Scientist: The target is the putative S-adenosyl-L-methionine-dependent methyltransferase TehB from Alphaproteobacteria, possibly just one domain: MPQDPFATLEKYSESPLFDQDSIPEALQRDHNTKPGVWGKICVSEGELIYLRDDRPAMIVTPEAPSIIYPQELHSVHPRGRVTFKVEFYRSKNPGDWA

The starting binder is a nanobody: EVQLVESGGGLVQAGGSLRLSCAASGSISNVIIIGWYRQAPGKQRVVVASIDRGGSTQYSNSVKGRFTISRDNAKNTVYLQMNSLKPEDTAVYYCWLLTESGIFYWGQGTQVTVSS

Predicted complex (target, then binder):
């Protein structure tokens, strides 16, 4: 069985809550995280469209959070009313990052 | 590393105004968004305003028309002008920023208290 990629990670930060009105435009354009920085898109209400190059669009819901992989270009887009945040994770061992 | 220091909070009567400041220092050349969120007692942290590198602003519905975010790149400082303040605006206000690498930073916060 493949290992859970979060099994060796620790949560170290999280964003405030965004909604369909307060989400910055820059998150709706391609952007990425630093090496070794993982994200978890956590929707508490509604739906968020999660786009990555060369991948099918994903719909993030309260039941189906999505992973932001280190350095992977992505963008997010509200689908109607939505409330969400991003949790940030890193390796407990700094040697695994860069 | 980035450090953010908020200032300008205080006690004000309903209908009044305050201007918050957020001074950013450290590795800030790659900041793409800077903004404000607030947290009232017993409530979740919610974003109220942001401004991006190109000057585009976004506001929560609860503050549109009353709050204005602006940025002084020469001073590495962002401001939140808060007008027509209401008791429901009472909260700790935090500056936050997002870098090109998708990392959020935030400061220690400044208390805003609006009395009726």
């Amino acid at each position: 069985m493949p290992q859970d990629p979060f099994a060796t990670l620790e949560k170290y930060s999280e964003s405030p809550l965004f909604d369909q009105d307060s989400i910055p435009e820059a998150l709706q354009r391609d952007h990425n995280t630093k090496p070794g920085v993982w994200g978890k898109i956590c929707v508490s209400e509604g739906e968020l469209i999660y786009l990555r190059d060369d991948r099918p669009a994903m719909i993030v819901t309260p039941e189906a959070p999505s992973i932001i992989y280190p350095q992977e270009l992505h963008s997010v887009h509200p689908r109607g009313r939505v409330t969400f945040k991003v949790e940030f994770y890193r390796s407990k061992n700094p040697g695994d990052w860069a | 590393e980035v450090q953010l220091v908020e200032s300008g909070g205080g006690l004000v009567q309903a209908g009044g105004s305050l201007r918050l400041s957020c001074a950013a220092s450290g590795s800030i050349s790659n900041v793409i968004i800077i903004g404000w969120y607030r947290q009232a007692p017993g409530k979740q942290r919610v974003v109220v305003a942001s401004i991006d590198r190109g000057g585009s602003t976004q506001y929560s519905n609860s503050v549109k028309g009353r709050f204005t975010i602006s940025r002084d790149n020469a001073k590495n400082t962002v401001y939140l002008q808060m007008n027509s303040l209401k008791p429901e605006d009472t909260a700790v206000y935090y500056c936050w920023l997002l870098t090109e690498s998708g990392i959020f930073y935030w400061g220690q916060g400044t208390q805003v208290t609006v009395s009726s």

Numbering sequentially along each chain, where does it sit?

Colleague: Its framework and CDR3 cover the target's Ser13 to Phe18, with CDR3 also reaching Asn32 to Lys34, Val37 and Phe88. CDR1 and CDR2 lie around the target's Pro24 to Arg29. All structures and outcomes here are computed rather than measured, with changes in binding reflecting how a prediction model rates each interface.

Scientist: What happens with aspartate in place of Ile33 in CDR1 and proline in place of Ile103 in CDR3?

Colleague: That candidate ranks lower than the start and has no reliable pose. Originally, Ile33 rests on the target's Pro24, Ala26 and Leu27, and Ile103 on its Lys34 and Val37. A charge on a greasy patch or a constrained loop could each be responsible.

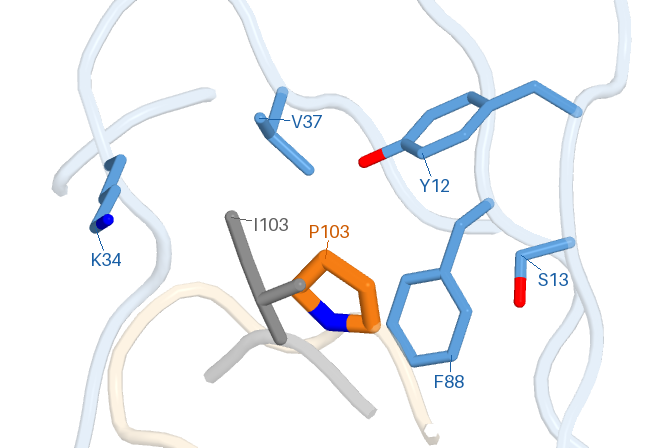
Proline in place of Ile103 near the target's Lys34 and Val37, with the old side chain gray, the new orange and target residues blue. The close-ups each come from a single predicted structure, whose polar contacts are dashed; only those that persist from model to model count as bonds in the text.

Scientist: And lysine in place of Ile33, with glutamate in place of Tyr105 in CDR3?

Colleague: The modelled interaction gets weaker, and the binder's placement is uncertain. Tyr105 has no consistent target contact to lose, so I suspect the charge at position 33, though neither swap is isolated.

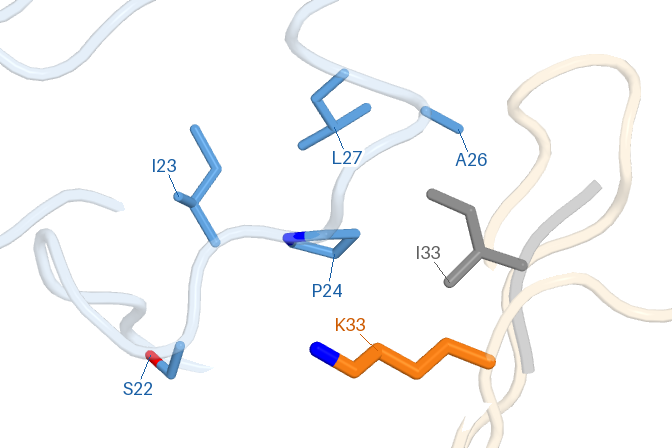
Lysine in place of Ile33, with the target's Pro24, Ala26 and Leu27.

Scientist: How about phenylalanine in place of Ser50 in CDR2 and leucine in place of Ser101 in CDR3?

Colleague: It ranks lower, with no dependable pose. Ser50 only grazes the target's Ser22 and Pro24, but a ring might not fit there. Ser101 hydrogen-bonds backbone to backbone with the target's Thr33, which leucine could in principle also do.

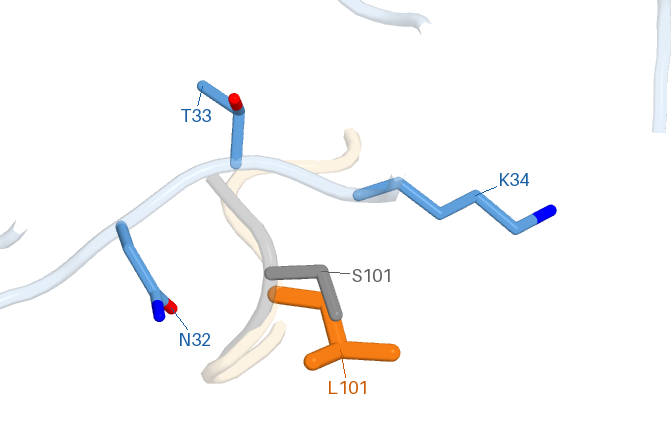
Leucine in place of Ser101 beside the target's Asn32, Thr33 and Lys34.

Scientist: Suppose we put threonine in place of Gln58 in CDR2, and aspartate in place of both Thr99 and Ser101 in CDR3?

Colleague: The ranking hardly moves. Position 58 shifts from the target's Pro24 to Ser22 and Ile23, while 99 still has no steady partner. Asp101 lies against the target's Lys34 but loses the bond to Thr33, and the binder's Asn61 reaches the target's Asp21. Gains and losses may cancel.

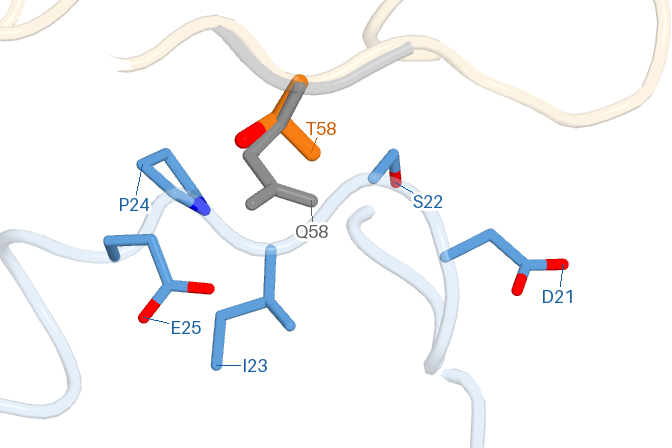
Threonine in place of Gln58, near the target's Ser22, Ile23 and Pro24.

Scientist: What about isoleucine in place of Gly102 and serine in place of Tyr105, both in CDR3?

Colleague: The modelled interaction stays about the same. Glycine's backbone bond to the target's Asn32 gives way to isoleucine brushing Tyr12 and Val37, so there seems to be room for a side chain. Position 105 remains without a regular contact.

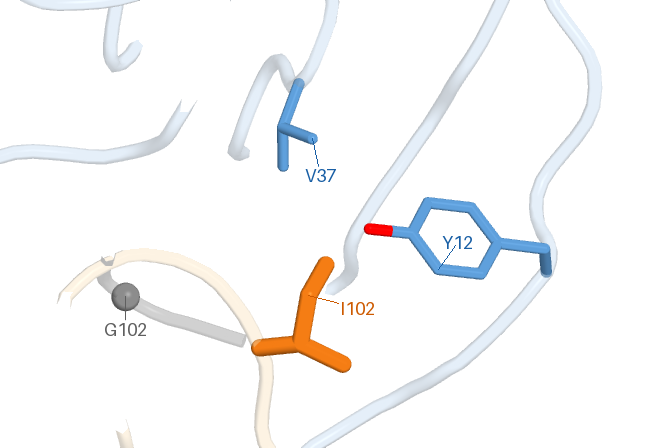
Isoleucine in place of Gly102 near the target's Tyr12 and Val37, with the old binder overlaid on the new pose.

Scientist: Take proline in place of Tyr59 in CDR2, with methionine in place of Leu98 and phenylalanine in place of Ser101 in CDR3.

Colleague: That ranks roughly level with the start. Position 59 stays marginal, and 98 trades the target's Leu27 for Phe88. Phe101 leans on the target's Lys34, its backbone bonding to Tyr12 instead of Thr33. The binder gains contacts around the target's Asp21 and Ser22 but loses some at Pro16 and Leu17, suggesting an even exchange.

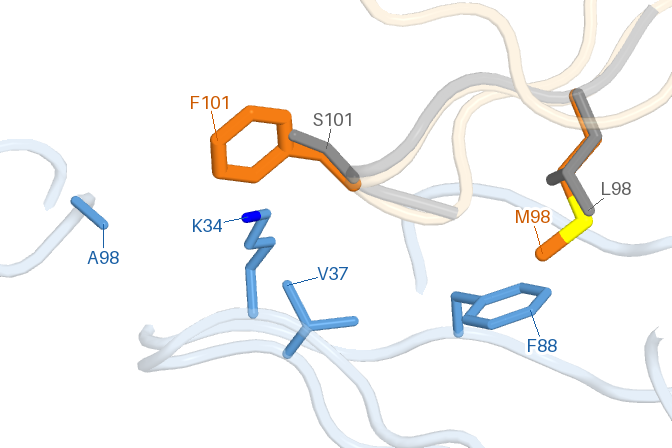
Phenylalanine in place of Ser101 and methionine in place of Leu98 near the target's Lys34 and Phe88, with the old binder overlaid on the new pose.

Scientist: And arginine in place of Gln58, with proline in place of Trp96 and glutamate in place of Ser101 in CDR3?

Colleague: This one ranks lower, and no convincing pose emerges. In the start, Trp96 covers the target's Phe18 and Gln58 touches its Pro24. Proline removes an aromatic surface and may distort the base of CDR3, but the new charges could also contribute.

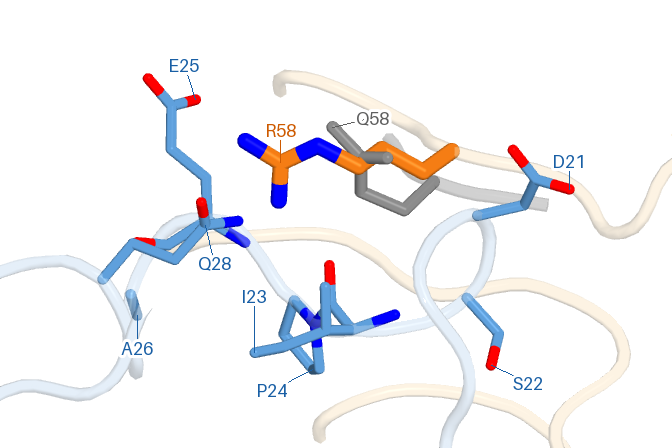
Arginine in place of Gln58 near the target's Ile23 to Glu25, with the variant overlaid on the earlier pose.

Scientist: What if we use valine in place of both Ile33 and Ile103, and arginine in place of Ser50?

Colleague: The modelled interaction weakens, leaving the pose unresolved. Valine shortens two side chains that rest on the target, while arginine may crowd its Ser22 and Pro24. I cannot separate those effects.

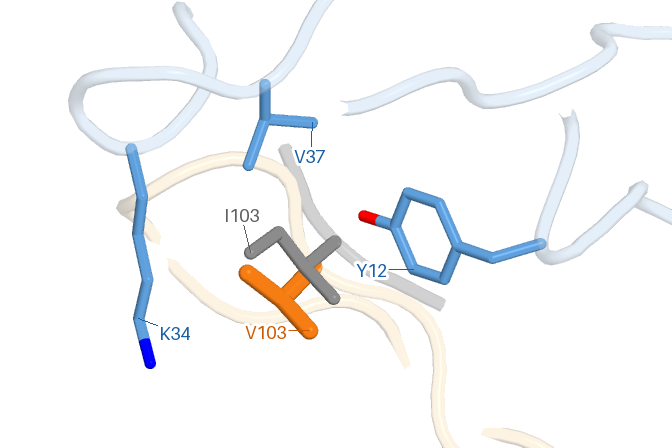
Valine in place of Ile103 near the target's Tyr12, Lys34 and Val37, with the variant overlaid on the earlier pose.

Scientist: Within CDR2, how do tyrosine in place of Asp52, arginine in place of Gln58 and serine in place of Tyr59 fare?

Colleague: They rank lower together, without a trustworthy pose. Tyrosine cannot keep Asp52's salt bridge to the target's Arg29, and Arg58 could be repelled by that same residue. Tyr59 has little contact to give up.

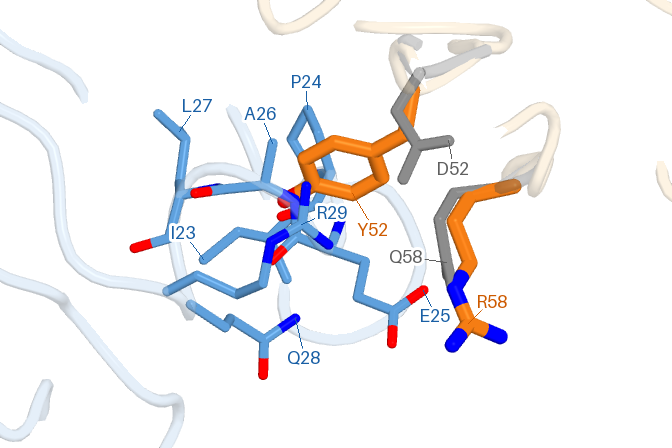
Arginine in place of Gln58 and tyrosine in place of Asp52 along the target's Ile23 to Arg29, with the variant overlaid on the earlier pose.

Scientist: Then leucine in place of Ile33, glycine in place of Ser50 and aspartate in place of Ser56 in CDR2?

Colleague: The modelled interaction gets weaker, with no settled placement. Ser56 hydrogen-bonds to the target's Glu25, so aspartate could bring like charges together. Leucine's different branching or glycine's flexibility might matter too.

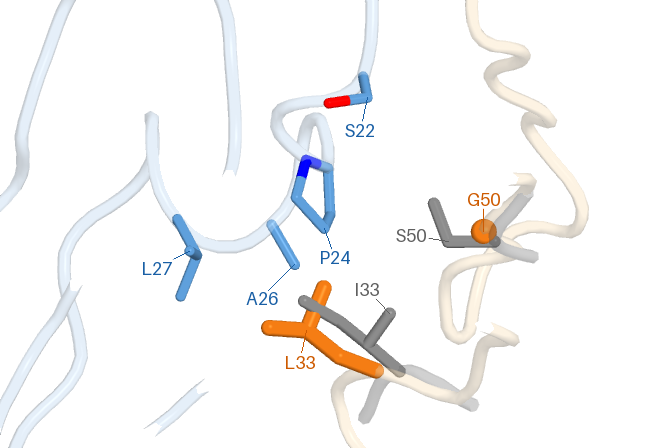
Leucine in place of Ile33 and glycine in place of Ser50 near the target's Ser22, Pro24 and Leu27, with the variant overlaid on the earlier pose.

Scientist: What about isoleucine in place of Ser56, aspartate in place of Ser101 and proline in place of Gly102?

Colleague: This ranks far higher and becomes the best design so far, so all three swaps carry forward. Ile56 lies against the target's Glu25 instead of hydrogen-bonding to it. Asp101's backbone pairs with the target's Lys34 rather than Thr33. Pro102 exchanges the bond to the target's Asn32 for one to Tyr12, and nestles against Thr33 and Phe88. The binder's Asn61 and Trp106 also gain contacts. Proline may brace the loop in a shape that fits, but the credit belongs to the combination.

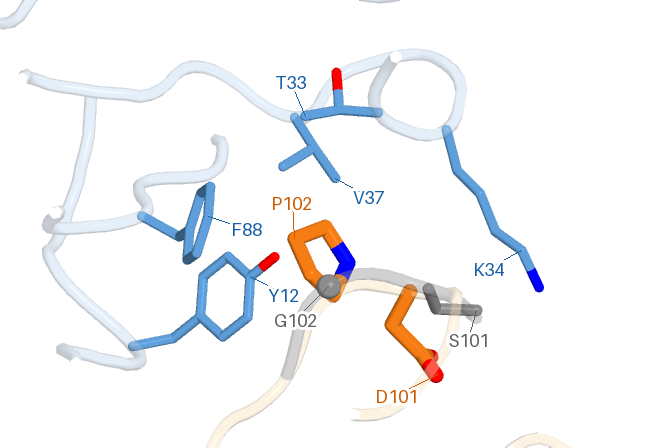
Proline in place of Gly102 and aspartate in place of Ser101 near the target's Tyr12, Thr33, Lys34 and Phe88, with the old binder overlaid on the new pose.

Scientist: On that design, what about proline in place of Ser50 and methionine in place of Ile103?

Colleague: It ranks lower than the best design so far. Pro50 sits more closely on the target's Ser22 and Pro24, and Met103 keeps Ile103's current partner, the target's Tyr12. But the binder's Gln58 slips from the target's Pro24 to Ser22, and its Asn61 and Trp106 each lose contact, perhaps because proline disturbs CDR2.

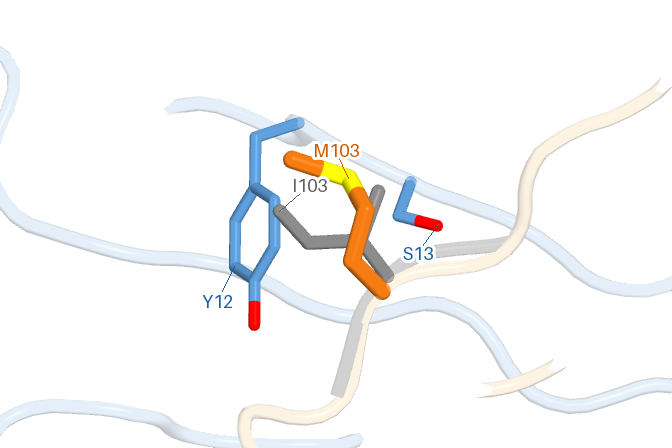
Methionine in place of Ile103 beside the target's Tyr12 and Ser13.

Scientist: And threonine in place of Gln58, with arginine in place of Phe104 in CDR3?

Colleague: The modelled interaction gets much weaker, and the pose becomes unreliable. Phe104 sits among the target's Glu14, Ser15, Pro16, Phe18 and Phe88, a largely nonpolar pocket where a charge is probably costly. Thr58 appears earlier in a candidate that holds level, which points toward arginine.

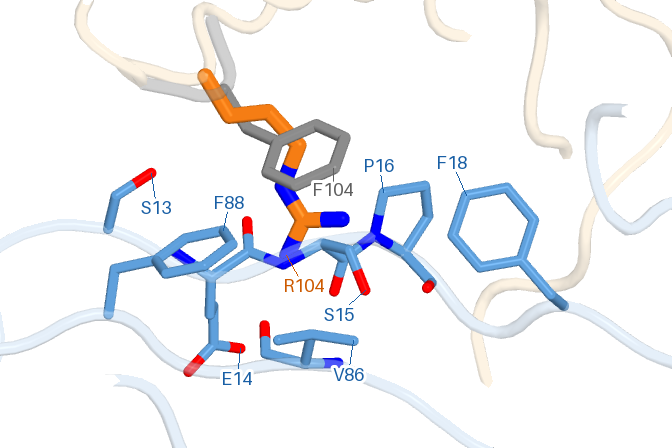
Arginine in place of Phe104 near the target's Pro16, Phe18 and Phe88, with the variant overlaid on the earlier pose.

Scientist: How about leucine in place of Gln58, glutamine in place of Asp101 and serine in place of Phe104?

Colleague: That ranks far lower. Leu58 leaves the target's Ile23 and Pro24 for Ser22, while Gln101 retains the backbone bond to Lys34. Ser104 keeps a backbone bond to the target's Ser13 and adds a hydrogen bond to Glu14's backbone, but the ring's packing vanishes. Some framework contacts go too. Even a new salt bridge from the binder's Glu100 to the target's Lys34 apparently cannot compensate.

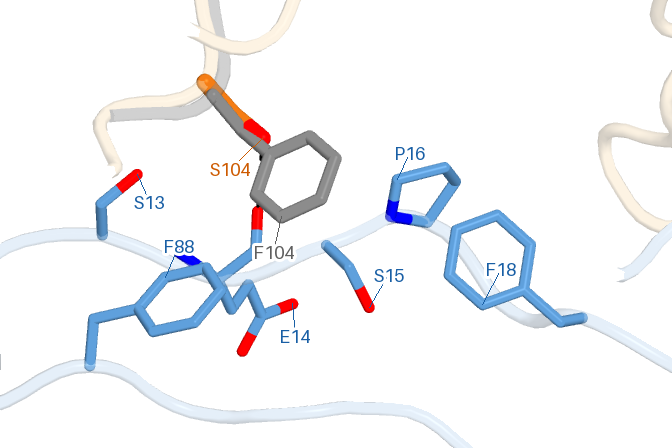
Serine in place of Phe104 among the target's Ser13 to Pro16, Phe18 and Phe88.

Scientist: What follows from valine in place of Trp96 and serine in place of Pro102?

Colleague: A much weaker modelled interaction. Val96 no longer reaches the target's Pro16 and Phe18. Ser102 still touches the target's Phe88 but leaves Thr33, and its backbone bond moves from Tyr12 to Ser13. The binder's Val47 also loses its backbone bond to the target's Leu17. Salt bridges form to the target's Arg29 and Lys34, yet the lost packing and backbone pairing seem to matter more.

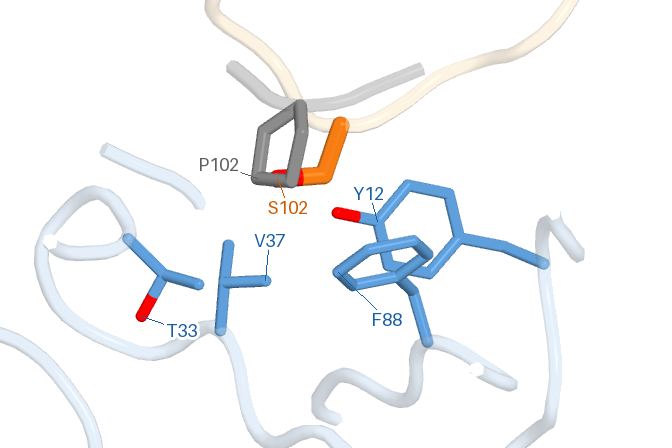
Serine in place of Pro102 near the target's Tyr12, Thr33 and Phe88.

Scientist: And isoleucine in place of Tyr59, lysine in place of Pro102 and leucine in place of Ile103?

Colleague: The candidate ranks far lower. Positions 59 and 103 change little in their contacts. Lys102 still meets the target's Thr33 and Phe88, but its backbone bond also moves to Ser13. Asp101 trades its backbone pairing with the target's Lys34 for a salt bridge and a bond to Tyr12. The recurring shift suggests that proline holds the loop in register.

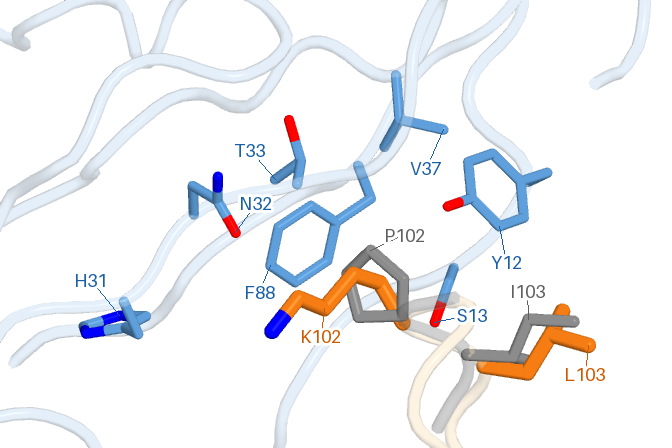
Lysine in place of Pro102 and leucine in place of Ile103 near the target's Tyr12, Ser13, Thr33 and Phe88.

Scientist: What about threonine in place of Ile103 and tyrosine in place of Phe104?

Colleague: The modelled interaction gets stronger, and this becomes the best design so far, with both swaps kept. Thr103 stays against the target's Tyr12, and Tyr104 preserves the pocket packing and the backbone bond to Ser13. Both add a hydroxyl, which may suit a partly exposed edge. The contacts don't explain the gain, though, and the binder's Trp106 even lets go of the target's Ser15 and Pro16.

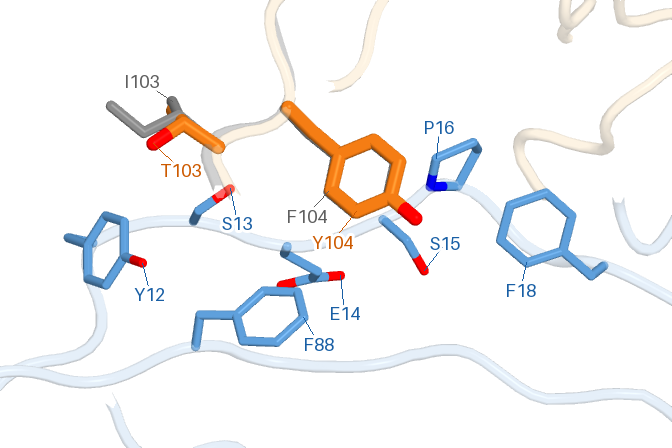
Tyrosine in place of Phe104 and threonine in place of Ile103, with the target's Tyr12 to Pro16, Phe18 and Phe88.

Scientist: From there, take leucine in place of Ile56, glutamate in place of Asp101 and serine in place of Tyr104.

Colleague: It ranks lower. Leu56 still touches the target's Glu25, and Glu101 keeps the bond to Lys34 while adding a salt bridge to Arg90. Ser104 again hydrogen-bonds without filling the pocket, and the framework loses some hold on the target's Leu17. The missing ring probably outweighs these and other new contacts.

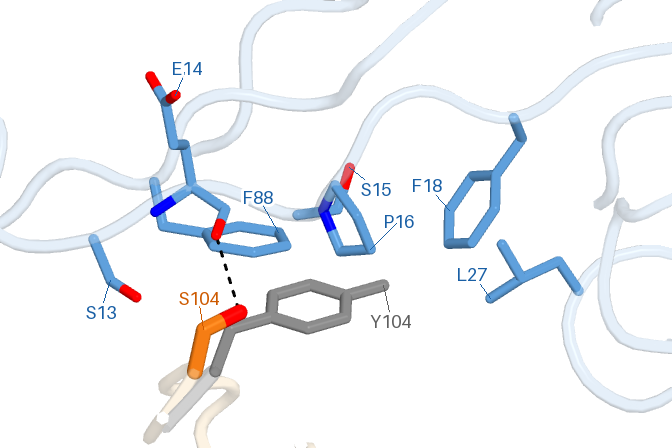
Serine in place of Tyr104 near the target's Glu14, Pro16, Phe18 and Phe88.

Scientist: Which design is best overall?

Colleague: The one carrying Ile56, Asp101, Pro102, Thr103 and Tyr104, which ranks far higher than the start and has a confidently predicted interface: EVQLVESGGGLVQAGGSLRLSCAASGSISNVIIIGWYRQAPGKQRVVVASIDRGGITQYSNSVKGRFTISRDNAKNTVYLQMNSLKPEDTAVYYCWLLTEDPTYYWGQGTQVTVSS

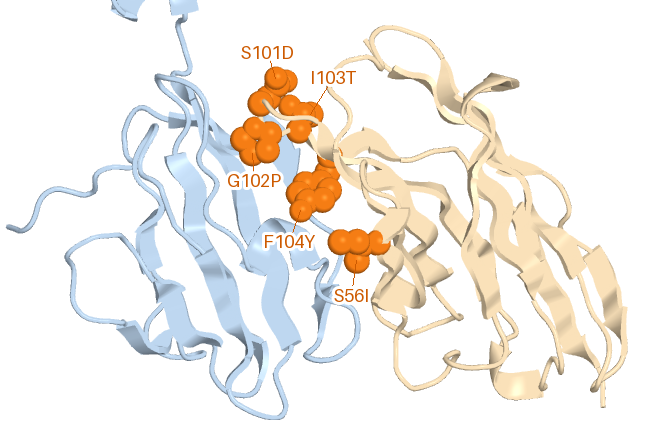
The final complex, with the target pale blue, the binder pale orange and side chains that differ from the start as orange spheres.

Scientist: So what does this target want from a binder?

Colleague: The predictions favor an aromatic ring at binder position 104 against the target's Pro16, Phe18 and Phe88, with Trp96 alongside. They favor proline at 102, with the CDR3 backbone bonding to the target's Tyr12, Ser13 and Lys34. Threonine at 103 suits the target's Tyr12, while the side chain at 101 seems less restricted. The binder's Arg45 and Val47 pair with the backbone of the target's Leu17, and Ile33, Ile56 and Gln58 cover its Ile23 to Ala26.

They disfavor serine or arginine at 104, and every candidate that replaces Ile33, Ser50, Trp96 or Pro102 ranks lower, although no swap appears alone. Above all, avoid trading ring packing and backbone pairing for extra salt bridges.